A lysine stands on a loop near the start of the target chain, its positive charge just ahead of a helix bearing a methionine and a glutamate. The target is an acyl carrier protein from Nocardiopsaceae, and the binder is a nanobody.

Target sequence: MAEPLKMEEMVEIISTCAGVDTDPVTAATHTFEELGVDSLAVMGMVTEIEHRTGRRLAEGADSSPGPTDLLDLVNGTITKEA

Starting nanobody: QVQLQESGGGLVQAGGSLRLSCAAAGRTDSLSNIGWFRQAPGKEREFVGTMVFSDDSAYYADSVKGRFIISRDNAKNTVYLQMNSLKPEDTAVYYCAARLRYNLRAGEMDYWGQGTQVTVSS

Backbone model:
Amino acid sequence: MAEPLKMEEMVEIISTCAGVDTDPVTAATHTFEELGVDSLAVMGMVTEIEHRTGRRLAEGADSSPGPTDLLDLVNGTITKEA
Amino acid sequence: QVQLQESGGGLVQAGGSLRLSCAAAGRTDSLSNIGWFRQAPGKEREFVGTMVFSDDSAYYADSVKGRFIISRDNAKNTVYLQMNSLKPEDTAVYYCAARLRYNLRAGEMDYWGQGTQVTVSS
């Protein structure tokens, strides 16, 4: 049973990797830029997520505009463009 | 291109319950979340809560936490707002709004419904 990474954990990872304190509501409706999370911090977050989950994220994960977009890649919730 | 239509608004007594629906049509597989906002007369529109599709969970503003429940029916592309323990201060026009995946605009929702009136009498 694989449980999806939750926004609460994403917020923790943002705090740890980027030094930005936020909450799940704000994270769910904002871009990383709006949160003050730069592209290098997002790269670090991707590495941390890969470590926590044991999965390799798709190419371009570190270019995700916002936390929900990164979560989609982590959780595979957007799977078909049909 | 996504269209949103709210329904279920009405008049209810304080302490009562009401369930709002937000029916989504169009390219709904492009959405990252569908959420609820409300605007009382003379006030700014405020966030109520959102269903985040990437983790299949709902998140709420503090003012409604514990009283409002957001859920969805994937088969019907519908997001619900169950409002319990309603108070007169919950009186507002309620809007559903959707955010696209890969949205680069700061804090903006991409699509808005027309709104449905909720009036809570004392």

Every structure here is predicted, and every statement about binding is drawn from those predictions, not from measurement. Numbering runs sequentially along each chain, without an antibody scheme. All replacements are in the nanobody, and each mutant is compared with the parent, the best design so far.

## Mutant 1

How does p.Asp29Ser/p.Arg99Glu affect the starting nanobody?

Predicted affinity decreases sharply, and no reliable complex emerges. In the parent, CDR1 Asp29 has no lasting target contact, whereas CDR3 Arg99 rests against target Thr29. Shortening that side chain and reversing its charge beside an acidic protein is the likelier cause.

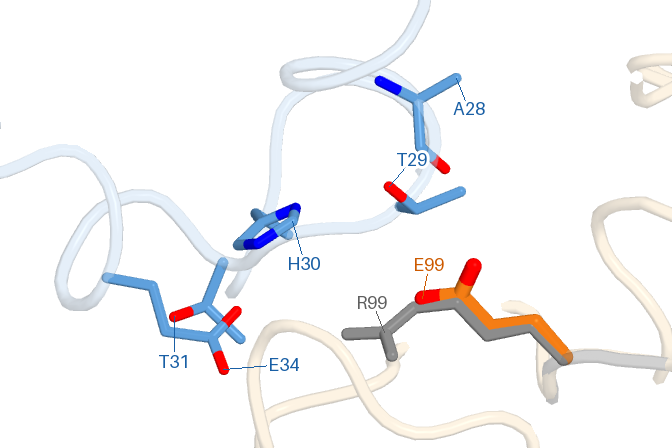
The p.Arg99Glu replacement is overlaid on the parent's pose near target Thr29 and Glu34, with the old side chain gray, the new one orange and target residues blue. Only one of the repeated predictions is pictured each time, with dashes for its possible hydrogen bonds; the text goes by what most predictions agree on, which may be fewer bonds.

## Mutant 2

What follows from p.Asp55Ser/p.Leu104Lys?

Predicted binding is much weaker, with no dependable pose. The parent's CDR2 Asp55 hydrogen-bonds to target Lys6 and the Met7 backbone, while CDR3 Leu104 lies against target Pro65. Serine gives up a negative charge beside lysine, and Lys104 brings charge to a nonpolar contact; either could be costly.

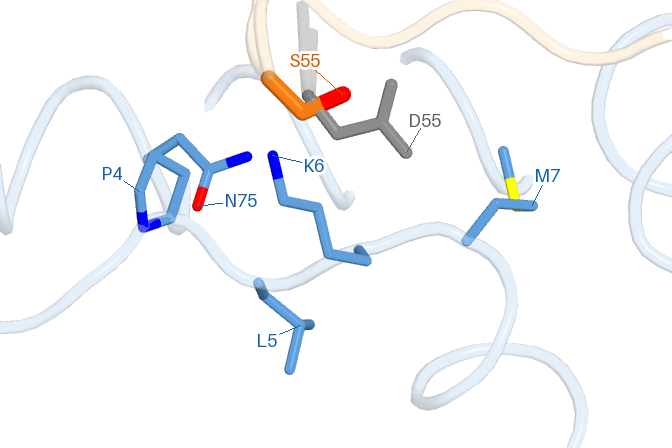
The p.Asp55Ser replacement is shown beside target Lys6 and Met7.

## Mutant 3

What does p.Arg99Ala/p.Gly107Gln do?

It is expected to reduce affinity greatly, and docking becomes uncertain. Alanine probably cannot reach target Thr29 as Arg99 does. CDR3 Gly107 bonds to target Glu34 through its backbone, and adding a side chain may disturb that geometry.

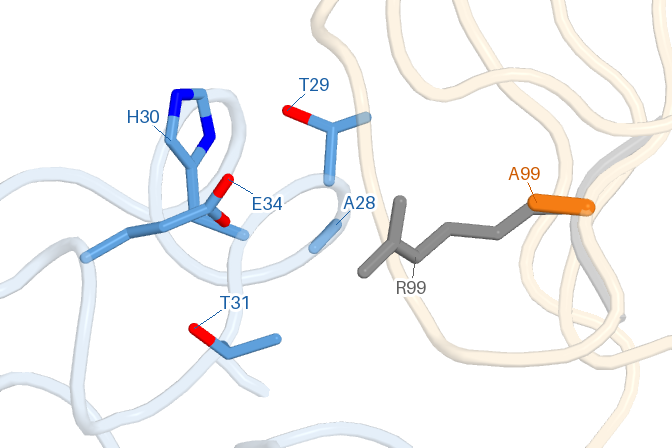
The p.Arg99Ala replacement is overlaid on the parent's pose near target Thr29 and His30.

## Mutant 4

How does p.Arg99Lys/p.Arg105Lys fare?

Predicted affinity decreases. Lys99 fails to maintain arginine's contact with target Thr29, and Lys105, like Arg105, only grazes the target. In CDR2, Tyr59 also loses its hydrogen bond to target Glu8, although Asp55 escapes that glutamate's like charge. Both replacements preserve charge, suggesting that arginine's reach and flat tip matter at position 99.

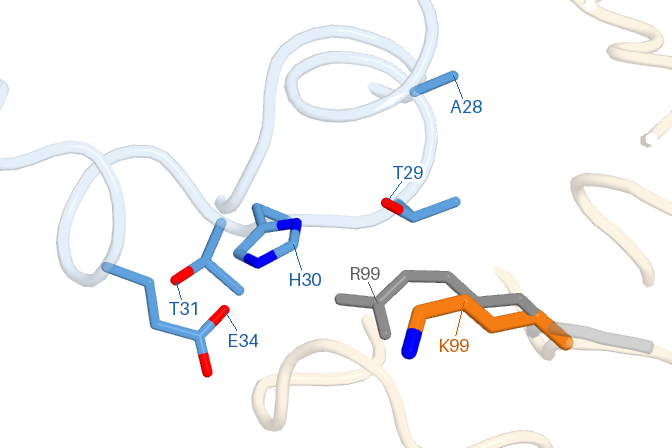
The p.Arg99Lys replacement appears near target Thr29, His30 and Glu34.

## Mutant 5

What is the effect of p.Tyr59Ile/p.Leu104Ile?

The predicted effect is strongly negative, leaving no trustworthy pose. Tyr59 ordinarily nestles against target Met7, Glu8 and Pro24, hydrogen-bonding to Glu8 and the Met7 backbone. Isoleucine has neither ring nor hydroxyl for that role, and at 104 its branching may alter the fit against target Pro65.

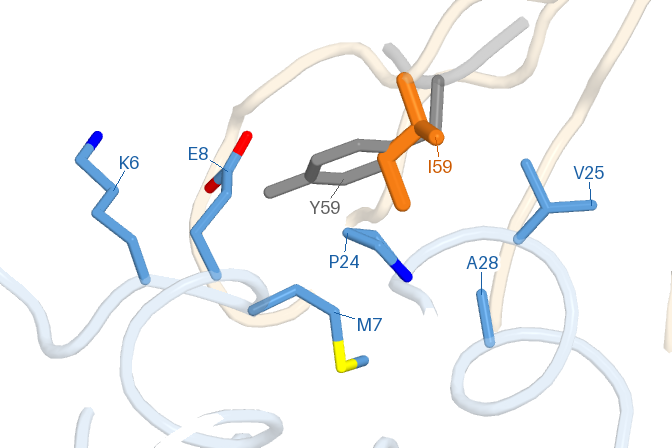
The p.Tyr59Ile replacement is drawn with target Met7, Glu8 and Pro24.

## Mutant 6

In CDR1, what comes of p.Ser32Val/p.Asn33Glu?

Predicted affinity decreases steeply, and the model cannot place the nanobody with confidence. The parent's Ser32 merely brushes target Thr68, but Asn33 hydrogen-bonds to the backbone of target Ala28. If that bond needs asparagine's amide as a donor, glutamate cannot supply it.

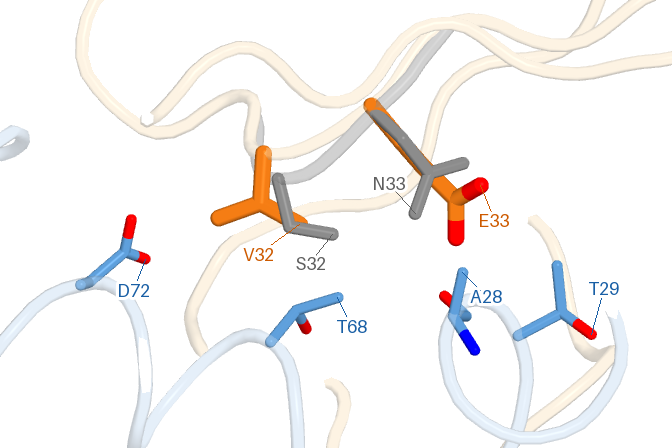
The p.Ser32Val/p.Asn33Glu pair is overlaid on the parent's pose near target Ala28 and Thr68.

## Mutant 7

How does CDR3 respond to p.Arg99Pro/p.Leu104Ile?

Predicted binding is far weaker, and no convincing arrangement is found. The original residues meet target Thr29 and Pro65, respectively. Proline removes arginine's reach and constrains the backbone, though the isoleucine may share the blame.

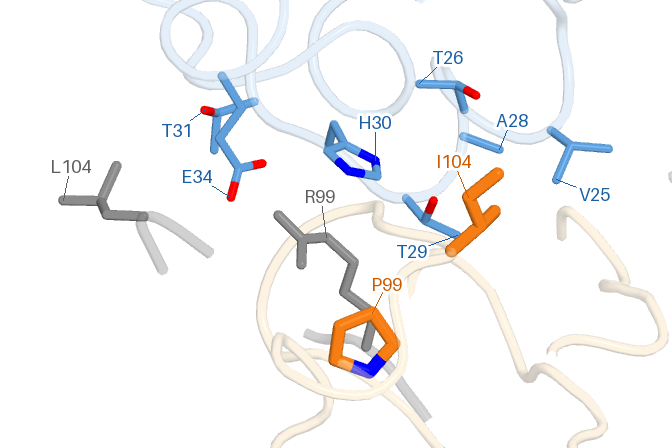
The p.Arg99Pro/p.Leu104Ile pair is overlaid on the parent's pose, with target Thr29, His30 and Glu34 among the residues drawn.

## Mutant 8

What happens with p.Tyr102His/p.Ala106Arg?

The pair is expected to reduce affinity substantially, and the pose is unresolved. In the parent's CDR3, Tyr102 leans on target Pro65 and Asp69, its backbone bonding to Asp69, while Ala106 sits against target Glu34. Histidine is more polar, and arginine may be too bulky despite its complementary charge.

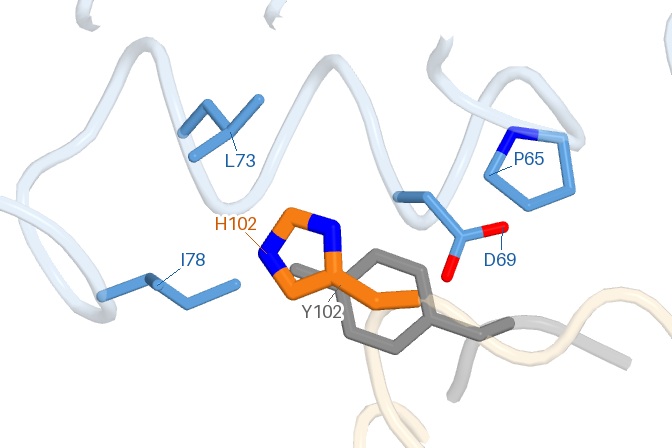
The p.Tyr102His replacement is shown with target Pro65 and Asp69.

## Mutant 9

Where does p.Asp55Ser/p.Tyr102Ile lead?

The predicted effect is heavily negative, without a credible complex. Ser55 again removes the carboxylate beside target Lys6 and Met7, while branched isoleucine may fit target Pro65 and Asp69 poorly. Ser55 has now lost with different partners, which casts suspicion on it without isolating it.

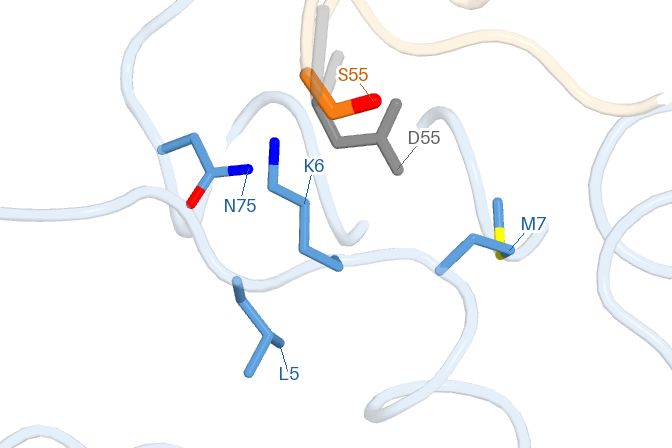
The p.Asp55Ser replacement is overlaid on the parent's pose beside target Lys6 and Met7.

## Mutant 10

What does p.Asn103Lys/p.Arg105Gly bring to CDR3?

Predicted affinity increases, and this mutant becomes the parent. Both positions remain peripheral: Lys103 adds a glancing approach to target Asp69, and Gly105 still skims target Glu34. Elsewhere, Arg99 gains contact with target His30 and Glu108 with target Thr29, while Arg101 leaves target Ile78 and Ala106 loses its bond and packing with Glu34. Glycine may let the loop resettle, and lysine may suit the acidic surroundings, but their contributions cannot be separated.

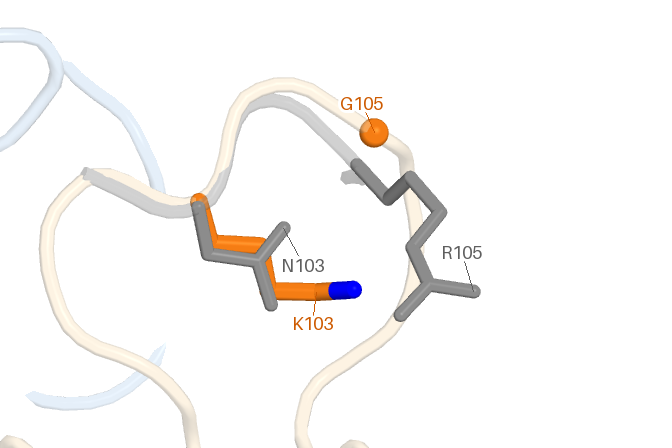
The p.Asn103Lys/p.Arg105Gly pair is shown with no target residue near enough to be drawn.

## Mutant 11

On this parent, how does p.Asp55Glu/p.Arg99Lys perform?

Predicted binding is much weaker, with no secure pose. Arg99 now lies along target Thr29 and His30 and bonds to the Thr29 backbone; Asp55 engages target Lys6, Met7 and Leu71. Both charges survive the replacements, so side-chain length or shape probably matters at one or both sites.

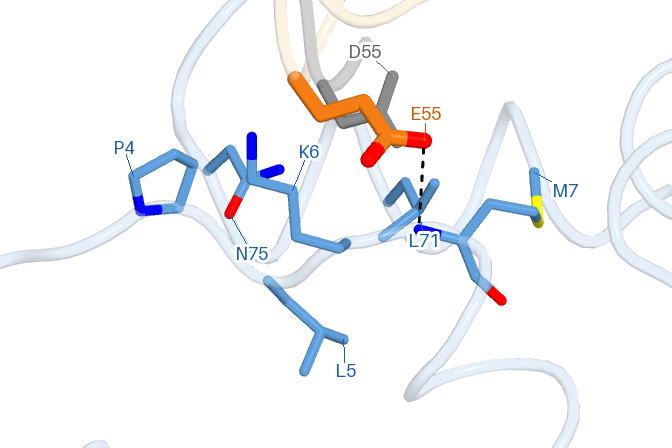
The p.Asp55Glu replacement appears among target Lys6, Met7 and Leu71.

## Mutant 12

What results from p.Arg99Leu/p.Gly107His?

Predicted affinity decreases greatly, and placement becomes unreliable. Leucine's side chain cannot reproduce Arg99's hydrogen bond to the target Thr29 backbone. Gly107 only skirts target Thr29 and Glu34, but a histidine ring there might crowd the loop.

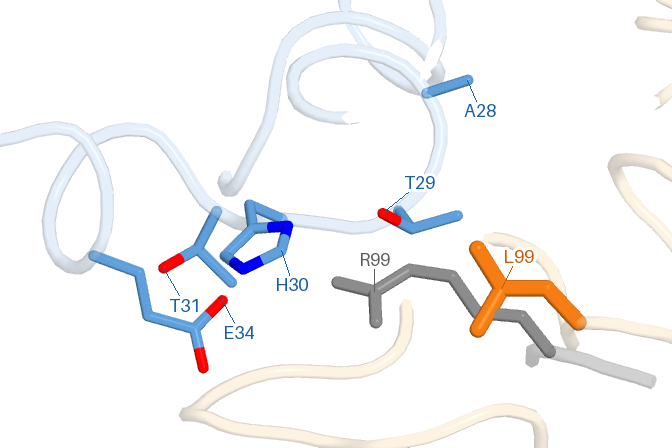
The p.Arg99Leu replacement is drawn near target Thr29 and His30.

## Mutant 13

How does p.Ser54Lys/p.Tyr102Arg compare with the parent?

It is expected to reduce affinity sharply, and no clear pose forms. CDR2 Ser54 fits against target Leu71 and Asp72, with a backbone bond to target Asn75, and Tyr102 covers target Pro65 and Asp69. Positive charges might seem suited to those aspartates, but long, charged side chains may spoil the close packing.

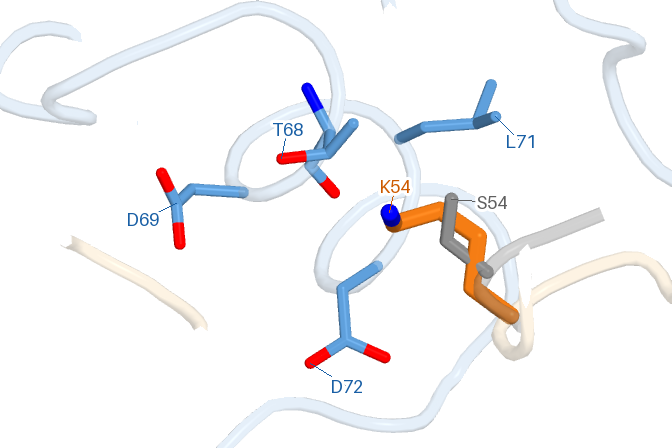
The p.Ser54Lys replacement is shown beside target Leu71 and Asp72.

## Mutant 14

What is the consequence of p.Tyr59His/p.Arg101Ser?

The predicted effect is strongly negative, and the docking is doubtful. Histidine keeps a ring but probably falls short of tyrosine's bond to the target Met7 backbone. Serine cannot form the salt bridge that CDR3 Arg101 makes with target Asp72.

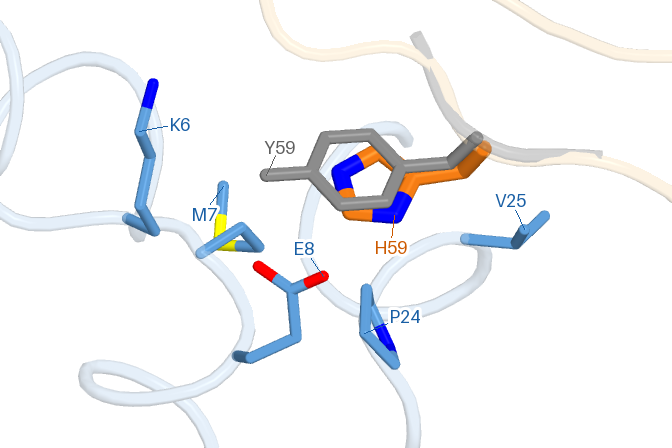
The p.Tyr59His replacement is overlaid on the parent's pose near target Met7, Glu8 and Pro24.

## Mutant 15

What changes with p.Ser32Tyr/p.Ser57Asn?

Predicted binding is far weaker, and the complex is poorly defined. Tyrosine adds considerable bulk where Ser32 just reaches target Thr68. Asparagine remains polar, but may not reproduce the hydrogen bond between CDR2 Ser57 and target Lys6.

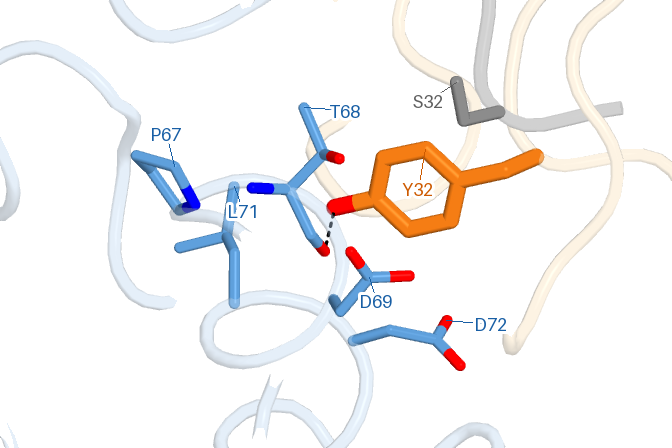
The p.Ser32Tyr replacement appears near target Thr68, Asp69 and Asp72.

## Mutant 16

How does p.Ser32Thr/p.Ala106Arg turn out?

Predicted affinity decreases steeply, with no reliable pose. The parent's Ser32 and Ala106 make only faint contact with target Thr68 and Glu34, so those contacts do not explain the result. Arg106 also appears in mutant 8, hinting that its bulk is unwelcome.

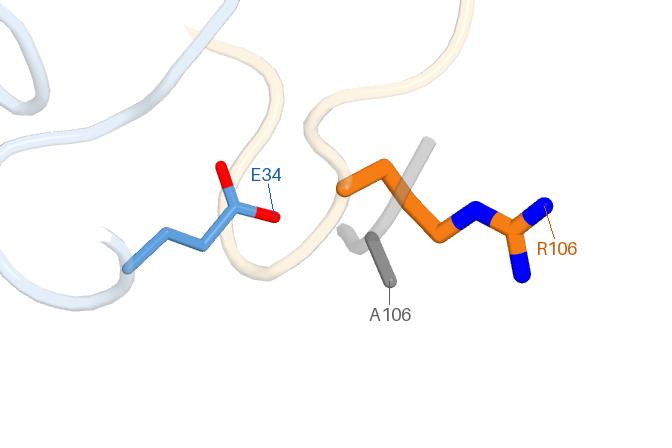
The p.Ala106Arg replacement is drawn with target Glu34.

## Mutant 17

What does p.Ser57Ile/p.Arg101Phe do to the interface?

These replacements are expected to reduce affinity greatly, leaving the pose uncertain. Nonpolar side chains can supply neither Ser57's hydrogen bond to target Lys6 nor Arg101's salt bridge to target Asp72. Both charged target residues would plausibly lose a partner.

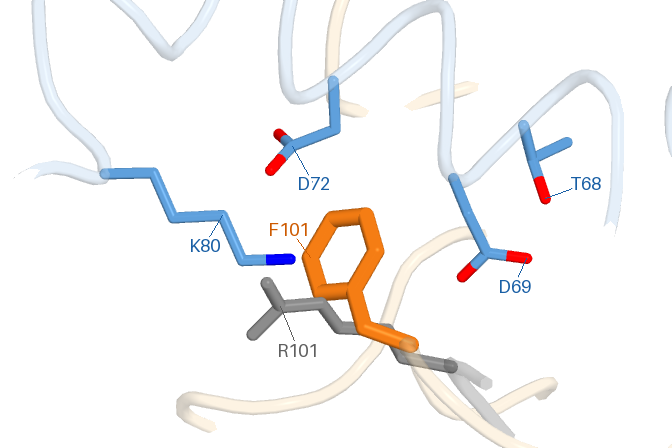
The p.Arg101Phe replacement is shown near target Asp69 and Asp72.

## Mutant 18

How does p.Ser57Tyr/p.Gly107Pro fare?

Predicted binding is weaker. Tyr57 lies against target Lys6 instead of hydrogen-bonding to it, and Pro107 has no persistent target contact. Ala106 regains its backbone bond to target Glu34, but Asp55 loses its backbone bond to Lys6 and Tyr59 its packing on target Glu8. Packing against the lysine seems a poor exchange for those polar contacts, though proline may contribute to the loss.

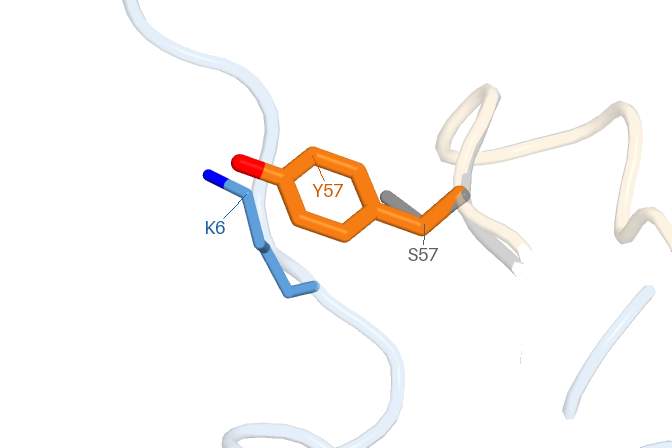
The p.Ser57Tyr replacement appears beside target Lys6.

## Mutant 19

What comes of p.Tyr102Met/p.Ala106Pro?

The pair is expected to enhance affinity, and both replacements are kept. Met102 preserves tyrosine's packing on target Pro65 and Asp69 and the backbone bond to Asp69. Pro106, like alanine, only grazes target Glu34. These unchanged contacts do not explain the gain; flexible methionine may fit more comfortably, or proline may steady CDR3.

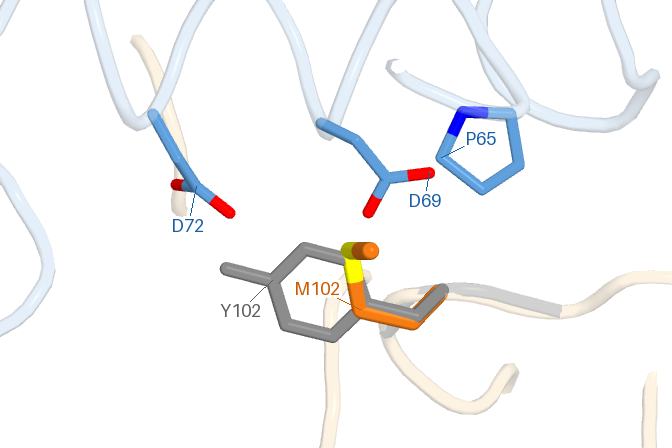
The p.Tyr102Met replacement is drawn with target Pro65, Asp69 and Asp72.

## What the target favors

Mutant 19 is the best design overall, carrying p.Tyr102Met/p.Asn103Lys/p.Arg105Gly/p.Ala106Pro. Its modelled interface is confident, and its predicted binding is much stronger than the starting nanobody's.

Final nanobody: QVQLQESGGGLVQAGGSLRLSCAAAGRTDSLSNIGWFRQAPGKEREFVGTMVFSDDSAYYADSVKGRFIISRDNAKNTVYLQMNSLKPEDTAVYYCAARLRMKLGPGEMDYWGQGTQVTVSS

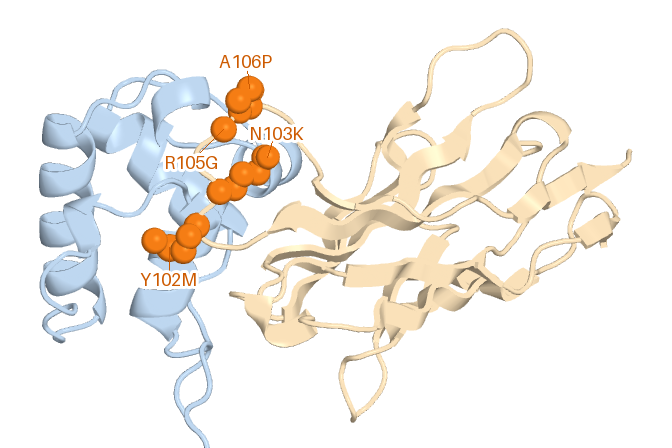
The whole final complex shows the target in pale blue, the nanobody in pale orange and the side chains that differ from the start as orange spheres.

Because replacements always come in pairs, preferences at single positions remain inferences. The predictions favor an intact CDR2: Asp55 and Ser57 as short polar partners for target Lys6, Tyr59 with its ring and hydroxyl at target Met7, Glu8 and Pro24, and small Ser54 against target Leu71 and Asp72. Nearby, the nanobody's Asn33 bonds to target Ala28, and framework Phe47, never varied, covers target Val25.

In CDR3, the predictions favor Arg99 along target Thr29 and His30, joined there by Glu108, and Arg101 paired with target Asp72. Target Pro65 suits the largely nonpolar Met102 and Leu104. The predicted gains come from reshaping positions 102, 103, 105 and 106 while preserving those anchors.

The predictions argue against replacing Arg99, even with lysine, and against removing the polar partners of target Lys6 and Asp72. They also disfavor enlarging the nanobody's Ser32, Ser54 or Gly107, or placing arginine at 102 or 106 simply because a target carboxylate lies nearby.